# Fitting a minibinder to a phage tail fiber protein

An exposed β-strand poses two chemical problems at once: its backbone needs hydrogen-bond partners, and the side chains around it need complementary neighbours. On this target, a phage tail fiber protein from Nocardiopsaceae, those surroundings mix nonpolar and charged groups. All structures and binding effects described here were predicted by computation, and none was measured in a laboratory.

Target sequence: MALAADFRNRLLDGGGVGEAVTASLHTSTAEPTAGSDEVTGGSYARQAITWAAASSGSVSVAQEIAFNVPAGTTVRWVGLWDASSTWLGALKTSTDEVFESAGVARVDPATINLTNQP

Starting binder: SSYYNNIYLLFYKRIDGDNVSADAVQFVLPGDATLEDVRAEVQRIIDELEAKFRARIVIVGVLKMTFRQEKENQ

Computed backbone of the complex, before any changes:
């Protein structure tokens, strides 16, 4: 279950992916809740998601995000937050991302405009 | 190249009569997946969810992320 309950309710009220404007990294082996087990230390900080204006019927791309990740960190989730710093949920990385040495995690967010029309 | 994977989160509504809920499901495609590949996988997931829940599934949106690491000394 990747989404916070408040975000599910907002999706029912017409909200969308564009409400995610901040990203974070998390180390939890279980699904993080309320931003649990966020990366700490070094020059790590949450990063803004800057969405481009949507083009009709296609993909909207955000600027590439770069996180400084300290040595000895295993990144397992990308967390999402709204403009009021409310936790929205997280995406699991496809594999555990081990940073044996300090490094940079690069994330390229996009939204894809799909509909299921009858 | 396709040596890394794209991560997707499908946001959807589940409509079962008067009961409407929202949720998400994650899927993965190769890094060289096309928009057509994404559409096909989303349709497959929708069909699976509709069968599982015996309910209509309506797409809200799809979030894509490409995650890769670079070491600080590079």
């Amino acid at each position: 279950m990747a989404l916070a309950a408040d975000f599910r309710n907002r999706l029912l009220d017409g909200g969308g992916v564009g409400e995610a404007v901040t990203a974070s990294l998390h180390t939890s082996t279980a699904e993080p809740t309320a931003g649990s087990d966020e990366v700490t230390g070094g020059s790590y900080a949450r990063q803004a998601i800057t969405w481009a204006a949507a083009s009709s019927g296609s993909v909207s791309v955000a600027q590439e995000i770069a996180f400084n990740v300290p040595a000895g960190t295993t990144v397992r989730w990308v967390g999402l937050w709204d403009a009021s710093s409310t936790w929205l949920g997280a995406l699991k990385t496809s594999t555990d991302e081990v940073f044996e040495s300090a490094g940079v995690a690069r994330v390229d967010p996009a939204t894809i405009n799909l509909t299921n029309q009858p | 190249s396709s040596y890394y994977n794209n991560i997707y989160l499908l946001f959807y509504k589940r409509i079962d009569g008067d009961n409407v809920s929202a949720d998400a499901v994650q899927f993965v495609l190769p890094g060289d997946a096309t928009l057509e590949d994404v559409r096909a996988e989303v349709q497959r997931i929708i069909d699976e969810l509709e069968a599982k829940f015996r309910a209509r599934i309506v797409i809200v949106g799809v979030l894509k992320m490409t995650f890769r690491q670079e070491k600080e000394n590079q």

The 74-residue binder paired its third strand with the target backbone between Val104 and Ile112, while its other strands and its helix covered adjacent surface. Each variant was made from, and compared with, the best design so far, called the reference.

## 1. V58I+L63H+F67Y+R68L

The variant V58I+L63H+F67Y+R68L ranked far worse than the starting design. On strand 3, His63 traded target Trp51 and Leu91 for a hydrogen bond to Thr111, Tyr67 lost target Val75, and Leu68 gave up a salt bridge to target Glu64. Ile58 made no lasting contact. Added polarity against nonpolar surface may have been costly, but no substitution was isolated.

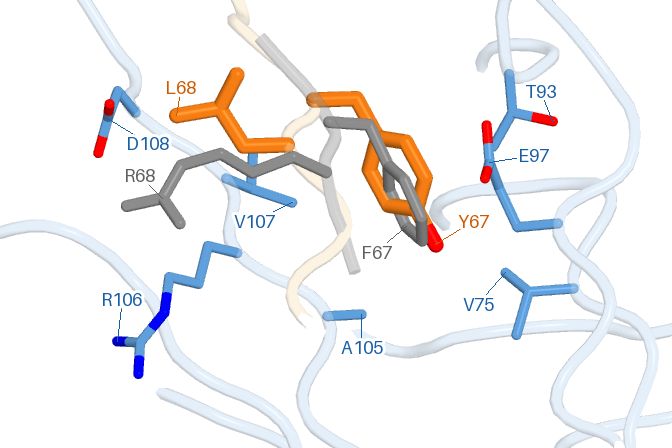
F67Y and R68L near target Val75, Thr93 and Arg106, with old side chains gray, new ones orange and target residues blue. Only one of the repeated predictions is pictured each time, with dashes for its possible hydrogen bonds; only those that persist from model to model count as bonds in the text.

## 2. F11M+F67V

F11M+F67V was predicted to bind more tightly and became the reference. On strand 1, Met11 retained target Phe7, Leu11 and Val17 but not Leu3. Val67 kept only target Thr93 and Val107 from the ring's broader footprint. Contacts alone did not explain the gain; a flexible or smaller hydrophobic group may have fitted with less strain.

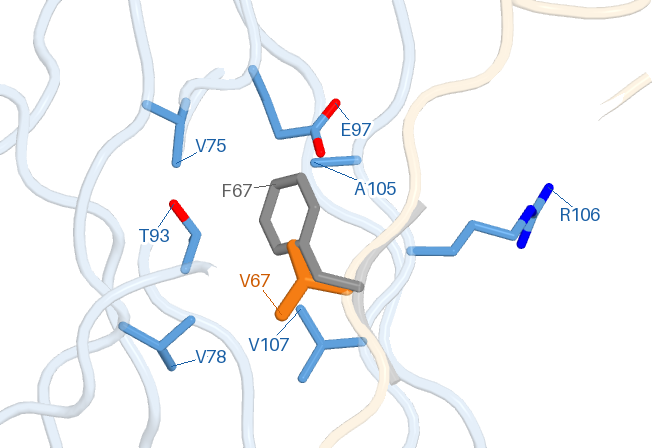
F67V amid target Val75, Val78, Thr93 and Val107.

## 3. R68V

R68V left the ranking essentially unchanged and was not kept. Valine preserved the backbone hydrogen bond to target Arg106 but lost salt bridges to target Glu64 and Asp108. Relief from Arg106's nearby positive charge may have offset that loss.

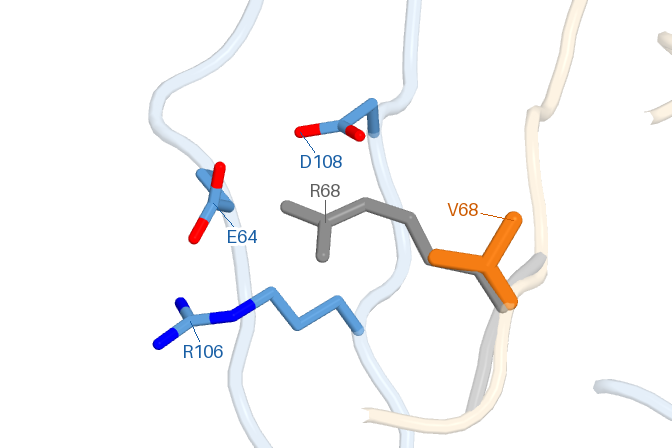
R68V beside target Glu64, Arg106 and Asp108.

## 4. S21T+I59V+Q69K+E70R

In silico, S21T+I59V+Q69K+E70R underperformed the reference. Arg70 broke a salt bridge with target Arg106, replacing a complementary charge with a like one. The shorter Val59 lost target Leu114 and Thr115, and Lys69 lost a hydrogen bond to target Glu97, while Thr21 remained marginal. Several of these losses could have contributed.

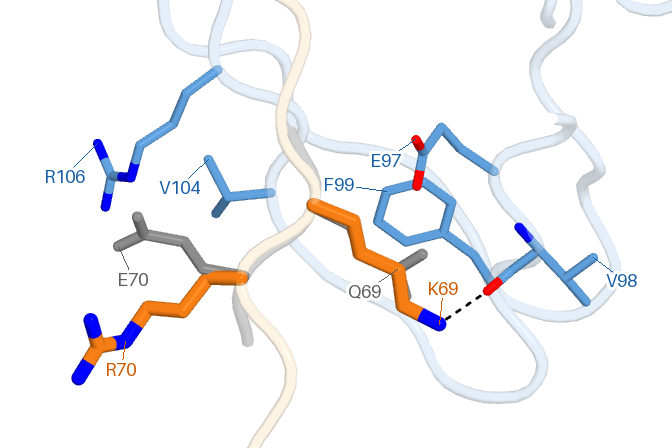
Q69K and E70R with target Glu97, Phe99 and Arg106.

## 5. K13Y+L63F+E70N+K71Y

Weaker binding was predicted for K13Y+L63F+E70N+K71Y. Tyr13 added a hydrogen bond to the backbone of target Leu11, Phe63 additionally reached target Pro109, and Tyr71 found no steady partner. Asn70, however, lacked the salt bridge to target Arg106. That loss, shared with the preceding variant, suggested a useful role for the acid.

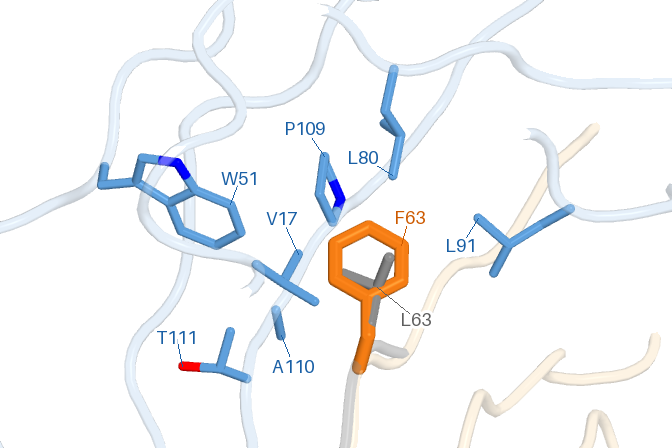
L63F among target Val17, Trp51, Leu91 and Pro109.

## 6. L9F+A22F+R39K+V58I

L9F+A22F+R39K+V58I was expected to reduce affinity sharply. Phe9, Phe22 and Ile58 reached target Met1, Leu3 and Gln117, respectively, and Lys39 kept target Leu114. Yet binder Met11 lost target Phe7 and Leu11, and binder Ile7 lost target Leu91. The new rings may have wedged their neighbours away from the surface.

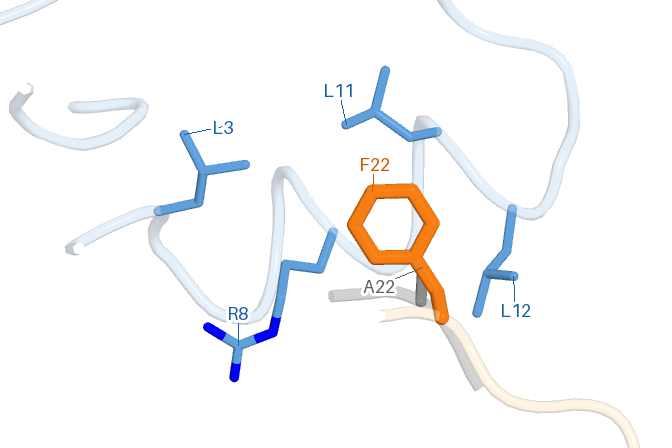
A22F against target Leu3, Arg8, Leu11 and Leu12.

## 7. D23S+K64R

With D23S+K64R, predicted binding was about the same, and the reference stood. Binder position 23 only grazed the target with either side chain. Arg64 lost target Ile112 but conserved both the charge and the backbone bond to target Ala110, which may explain the tolerance.

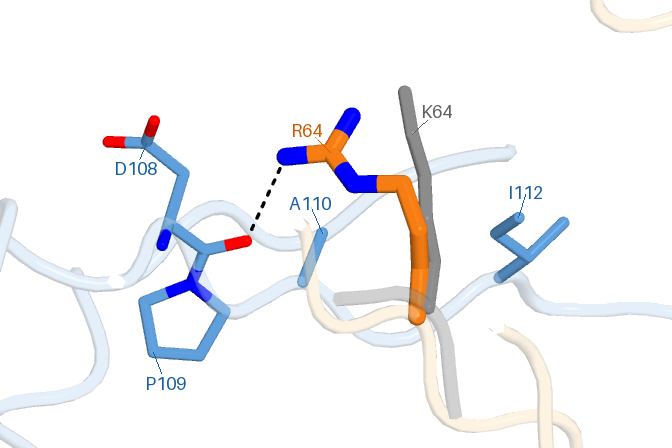
K64R alongside target Ala110 and Ile112.

## 8. Q69P

Q69P outperformed the reference in silico and was carried forward. Near the end of strand 3, glutamine had hydrogen-bonded to target Glu97 and the Val98 backbone; proline simply rested against target Glu97 and Phe99. Because its ring restricts the backbone, proline may have held this segment in a shape suited to binding.

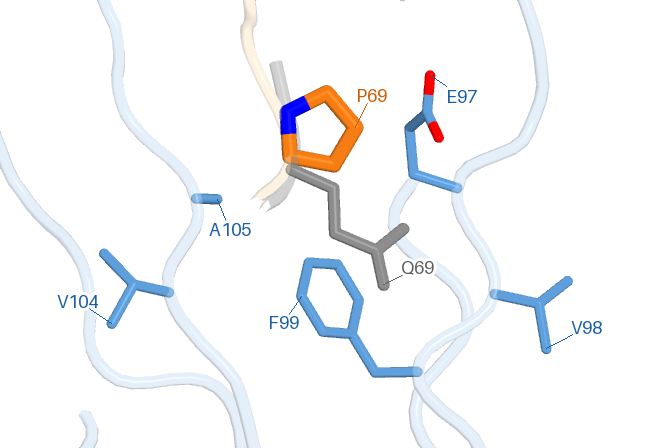
Q69P next to target Glu97, Val98 and Phe99.

## 9. L63R

The single substitution L63R ranked worse. Arginine retained target Val17 and Trp51, lost Leu91 and hydrogen-bonded to Thr111, as histidine had done. The new bond probably could not repay the cost of bringing a charge into nonpolar surroundings.

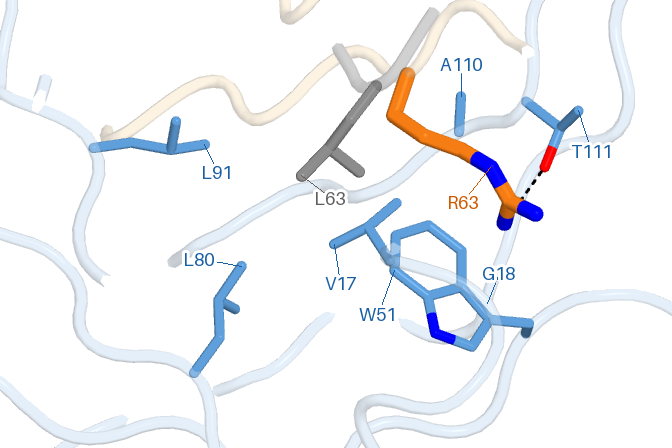
L63R among target Val17, Trp51, Leu91 and Thr111.

## 10. A24G+Q26W+V58A+V62A

A24G+Q26W+V58A+V62A was predicted to bind much more weakly. On strand 2, Gly24 loosened contact with target Leu3, and Trp26 reached target Trp77 but lost the hydrogen bond to the Lys92 backbone. Ala62 kept its backbone bond to target Ile112, though its packing shifted to Leu114; Ala58 stayed peripheral. Lost hydrocarbon and glycine's flexibility were both plausible causes.

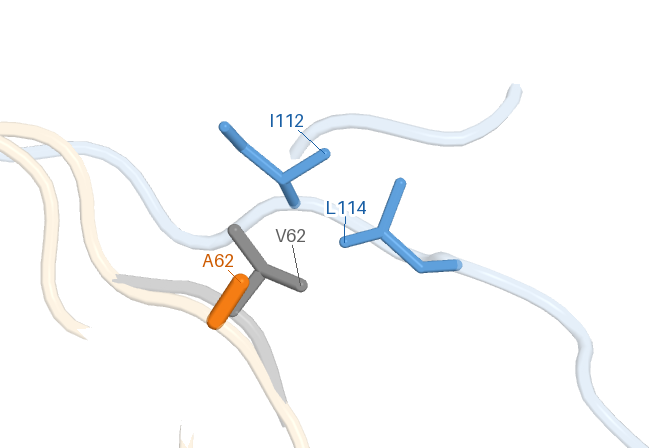
V62A near target Ile112 and Leu114.

## 11. V67D

A large drop in affinity was expected from V67D. Aspartate hydrogen-bonded to target Ser94 but abandoned Thr93 and Val107. A carboxylate is costly to strip of water and favors strands less than valine does, so it probably suited this partly nonpolar site poorly.

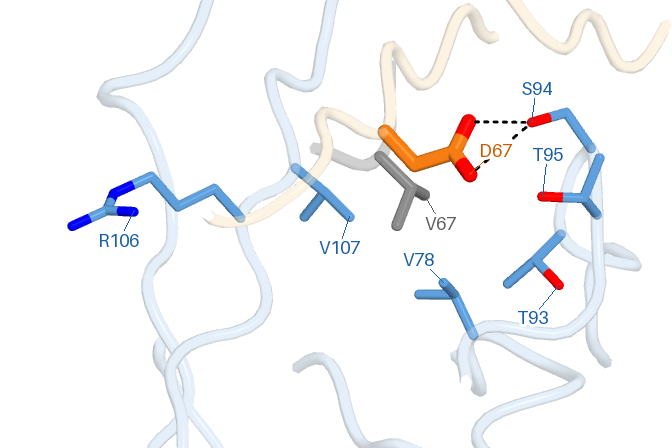
V67D with target Thr93, Ser94 and Val107.

## 12. D23A+Q26H+V62A+K71R

D23A+Q26H+V62A+K71R ranked far below the reference. Binder Lys71 had by now formed a salt bridge with target Glu97 and a hydrogen bond to the Val98 backbone; arginine made neither, despite its equal charge. His26 lost the bond to target Lys92, and Ala23 left target Met1. Ala62 still touched target Ile112 and added Leu114, making the lost polar contacts the more visible explanation.

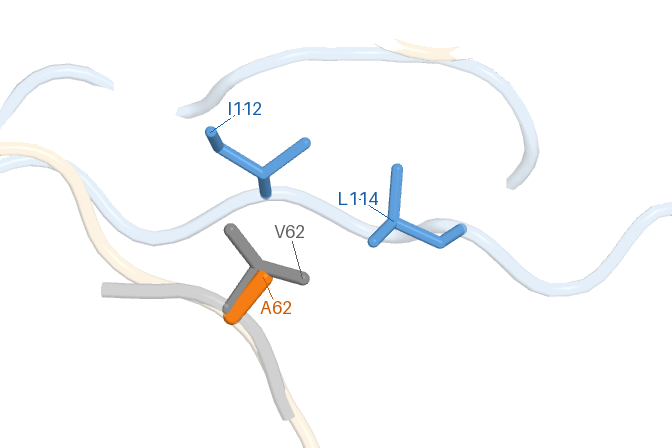
V62A beside target Ile112 and Leu114.

## 13. L9T+E72N

The pair L9T+E72N greatly underperformed in silico. Thr9 kept target Leu91 and exchanged Leu3 for Met1, while binder position 72 had little contact to lose. Elsewhere, binder Thr66 lost its backbone bond to target Asp108. A smaller, more polar residue on strand 1 may have unsettled the sheet's seating.

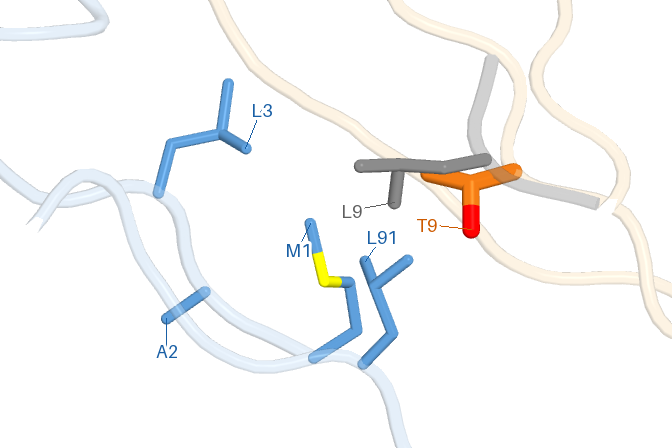
L9T near target Met1, Leu3 and Leu91.

## 14. R68Y

R68Y was predicted to bind worse. Tyrosine stayed against target Arg106 and replaced the salt bridges to Glu64 and Asp108 with hydrogen bonds. Since valine had been tolerated in an earlier reference, lost charge alone was an unlikely cause; the rigid ring may have fitted awkwardly.

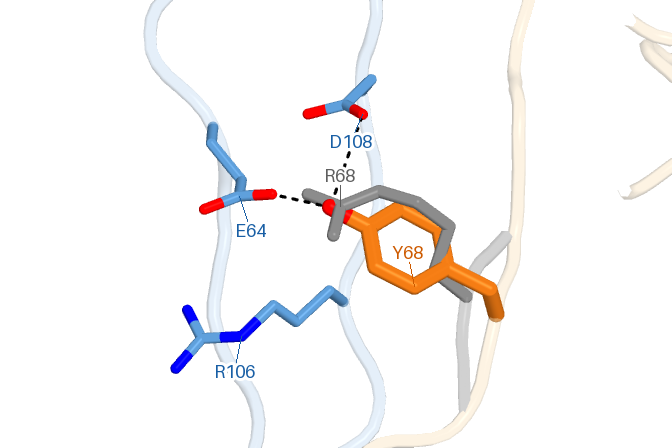
R68Y amid target Glu64, Arg106 and Asp108.

## 15. L35V

L35V ranked level with the reference and was not adopted. On the binder helix, leucine had only brushed target Ser58, Ile112 and Leu114, whereas valine settled against Ser58. Binder Tyr8 lost target Ile112, so the gains and losses may have balanced.

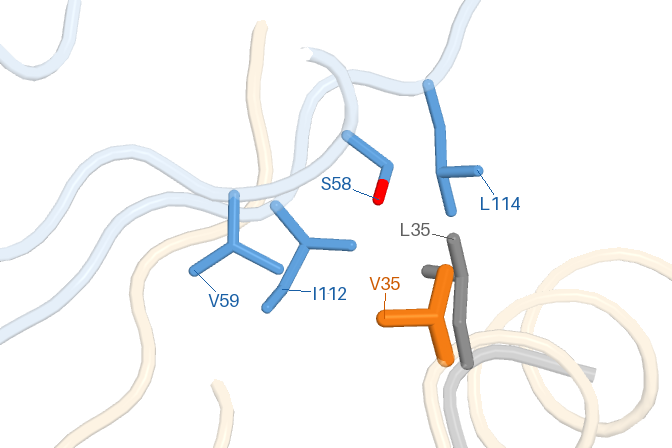
L35V near target Ser58, Ile112 and Leu114.

## 16. N5P+I7L+L10F+V67L

N5P+I7L+L10F+V67L was expected to enhance affinity and became the reference. Leu7 exchanged target Leu91 for Thr93 while keeping Ser94, and Leu67 retained target Thr93 but lost Val107. Pro5 merely skimmed the target, and Phe10 made no stable contact with it. The contacts did not explain the gain, which might have arisen within the binder's own fold.

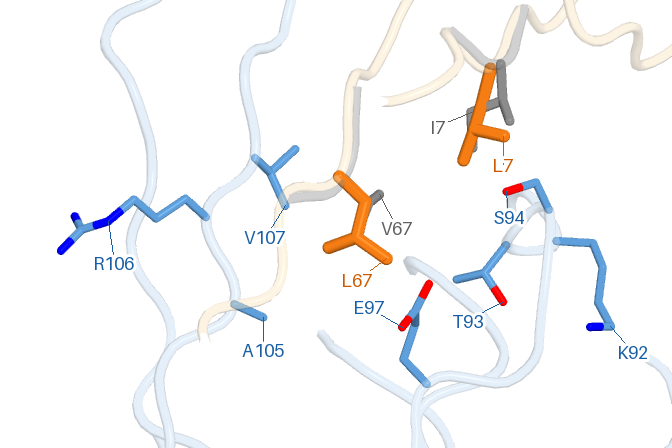
I7L and V67L around target Thr93, Ser94 and Val107.

## 17. Y8R

Much weaker binding was predicted for Y8R. On strand 1, tyrosine had lain against target Ile112; arginine lost this contact and scarcely reached target Leu91. The same contact had vanished harmlessly with L35V, so introducing a charge, or removing the ring from the binder's structure, probably mattered more.

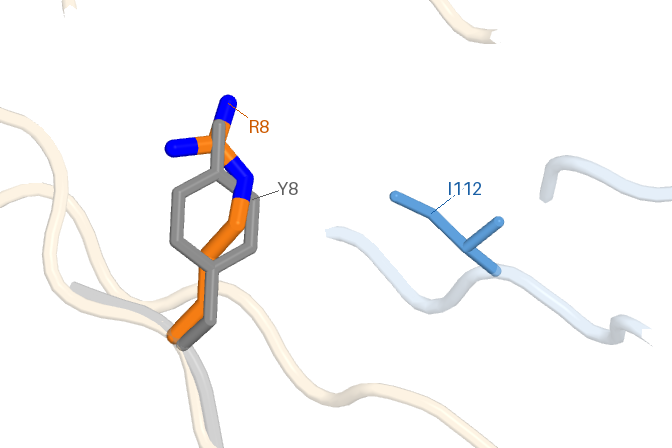
Y8R beside target Ile112.

## The resulting design and what the target favors

Variant 16 was the best overall and ranked far better than the start, with a confidently predicted interface. It carried N5P+I7L+L10F+F11M+F67L+Q69P.

Final binder: SSYYPNLYLFMYKRIDGDNVSADAVQFVLPGDATLEDVRAEVQRIIDELEAKFRARIVIVGVLKMTLRPEKENQ

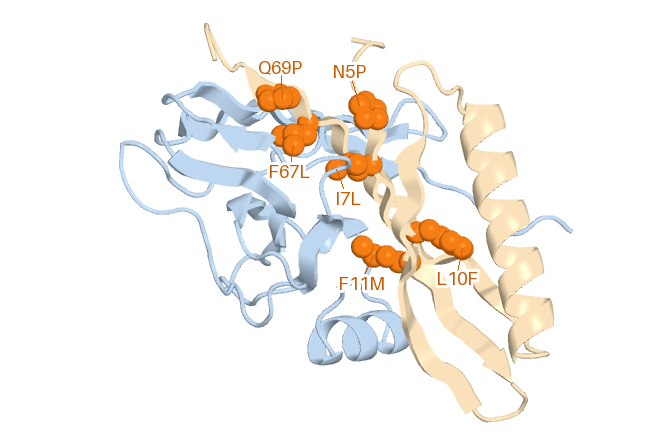
The final complex, with the target pale blue, the binder pale orange and side chains that differ from the start as orange spheres.

The predictions favor a binder whose positions 62, 64, 66, 68 and 70 pair with the target backbone, flanked by fitted hydrophobic groups: Tyr8 and Val62 against target Ile112, Leu9 against target Leu91, Met11 against target Phe7 and Leu11, and Leu63 against target Val17 and Trp51. They also favor an aliphatic residue at binder position 67 and proline at 69. Evidence from combined substitutions supports keeping binder Gln26, Glu70 and Lys71 as polar partners for the target's Lys92 backbone, Arg106 and Glu97, respectively.

The clearest predicted liabilities in the binder are arginine at 8 or 63, aspartate at 67 and tyrosine at 68. Less certainly, the predictions disfavor rings at 9 and 22, threonine at 9, and trimming the side chains at 24 and 62.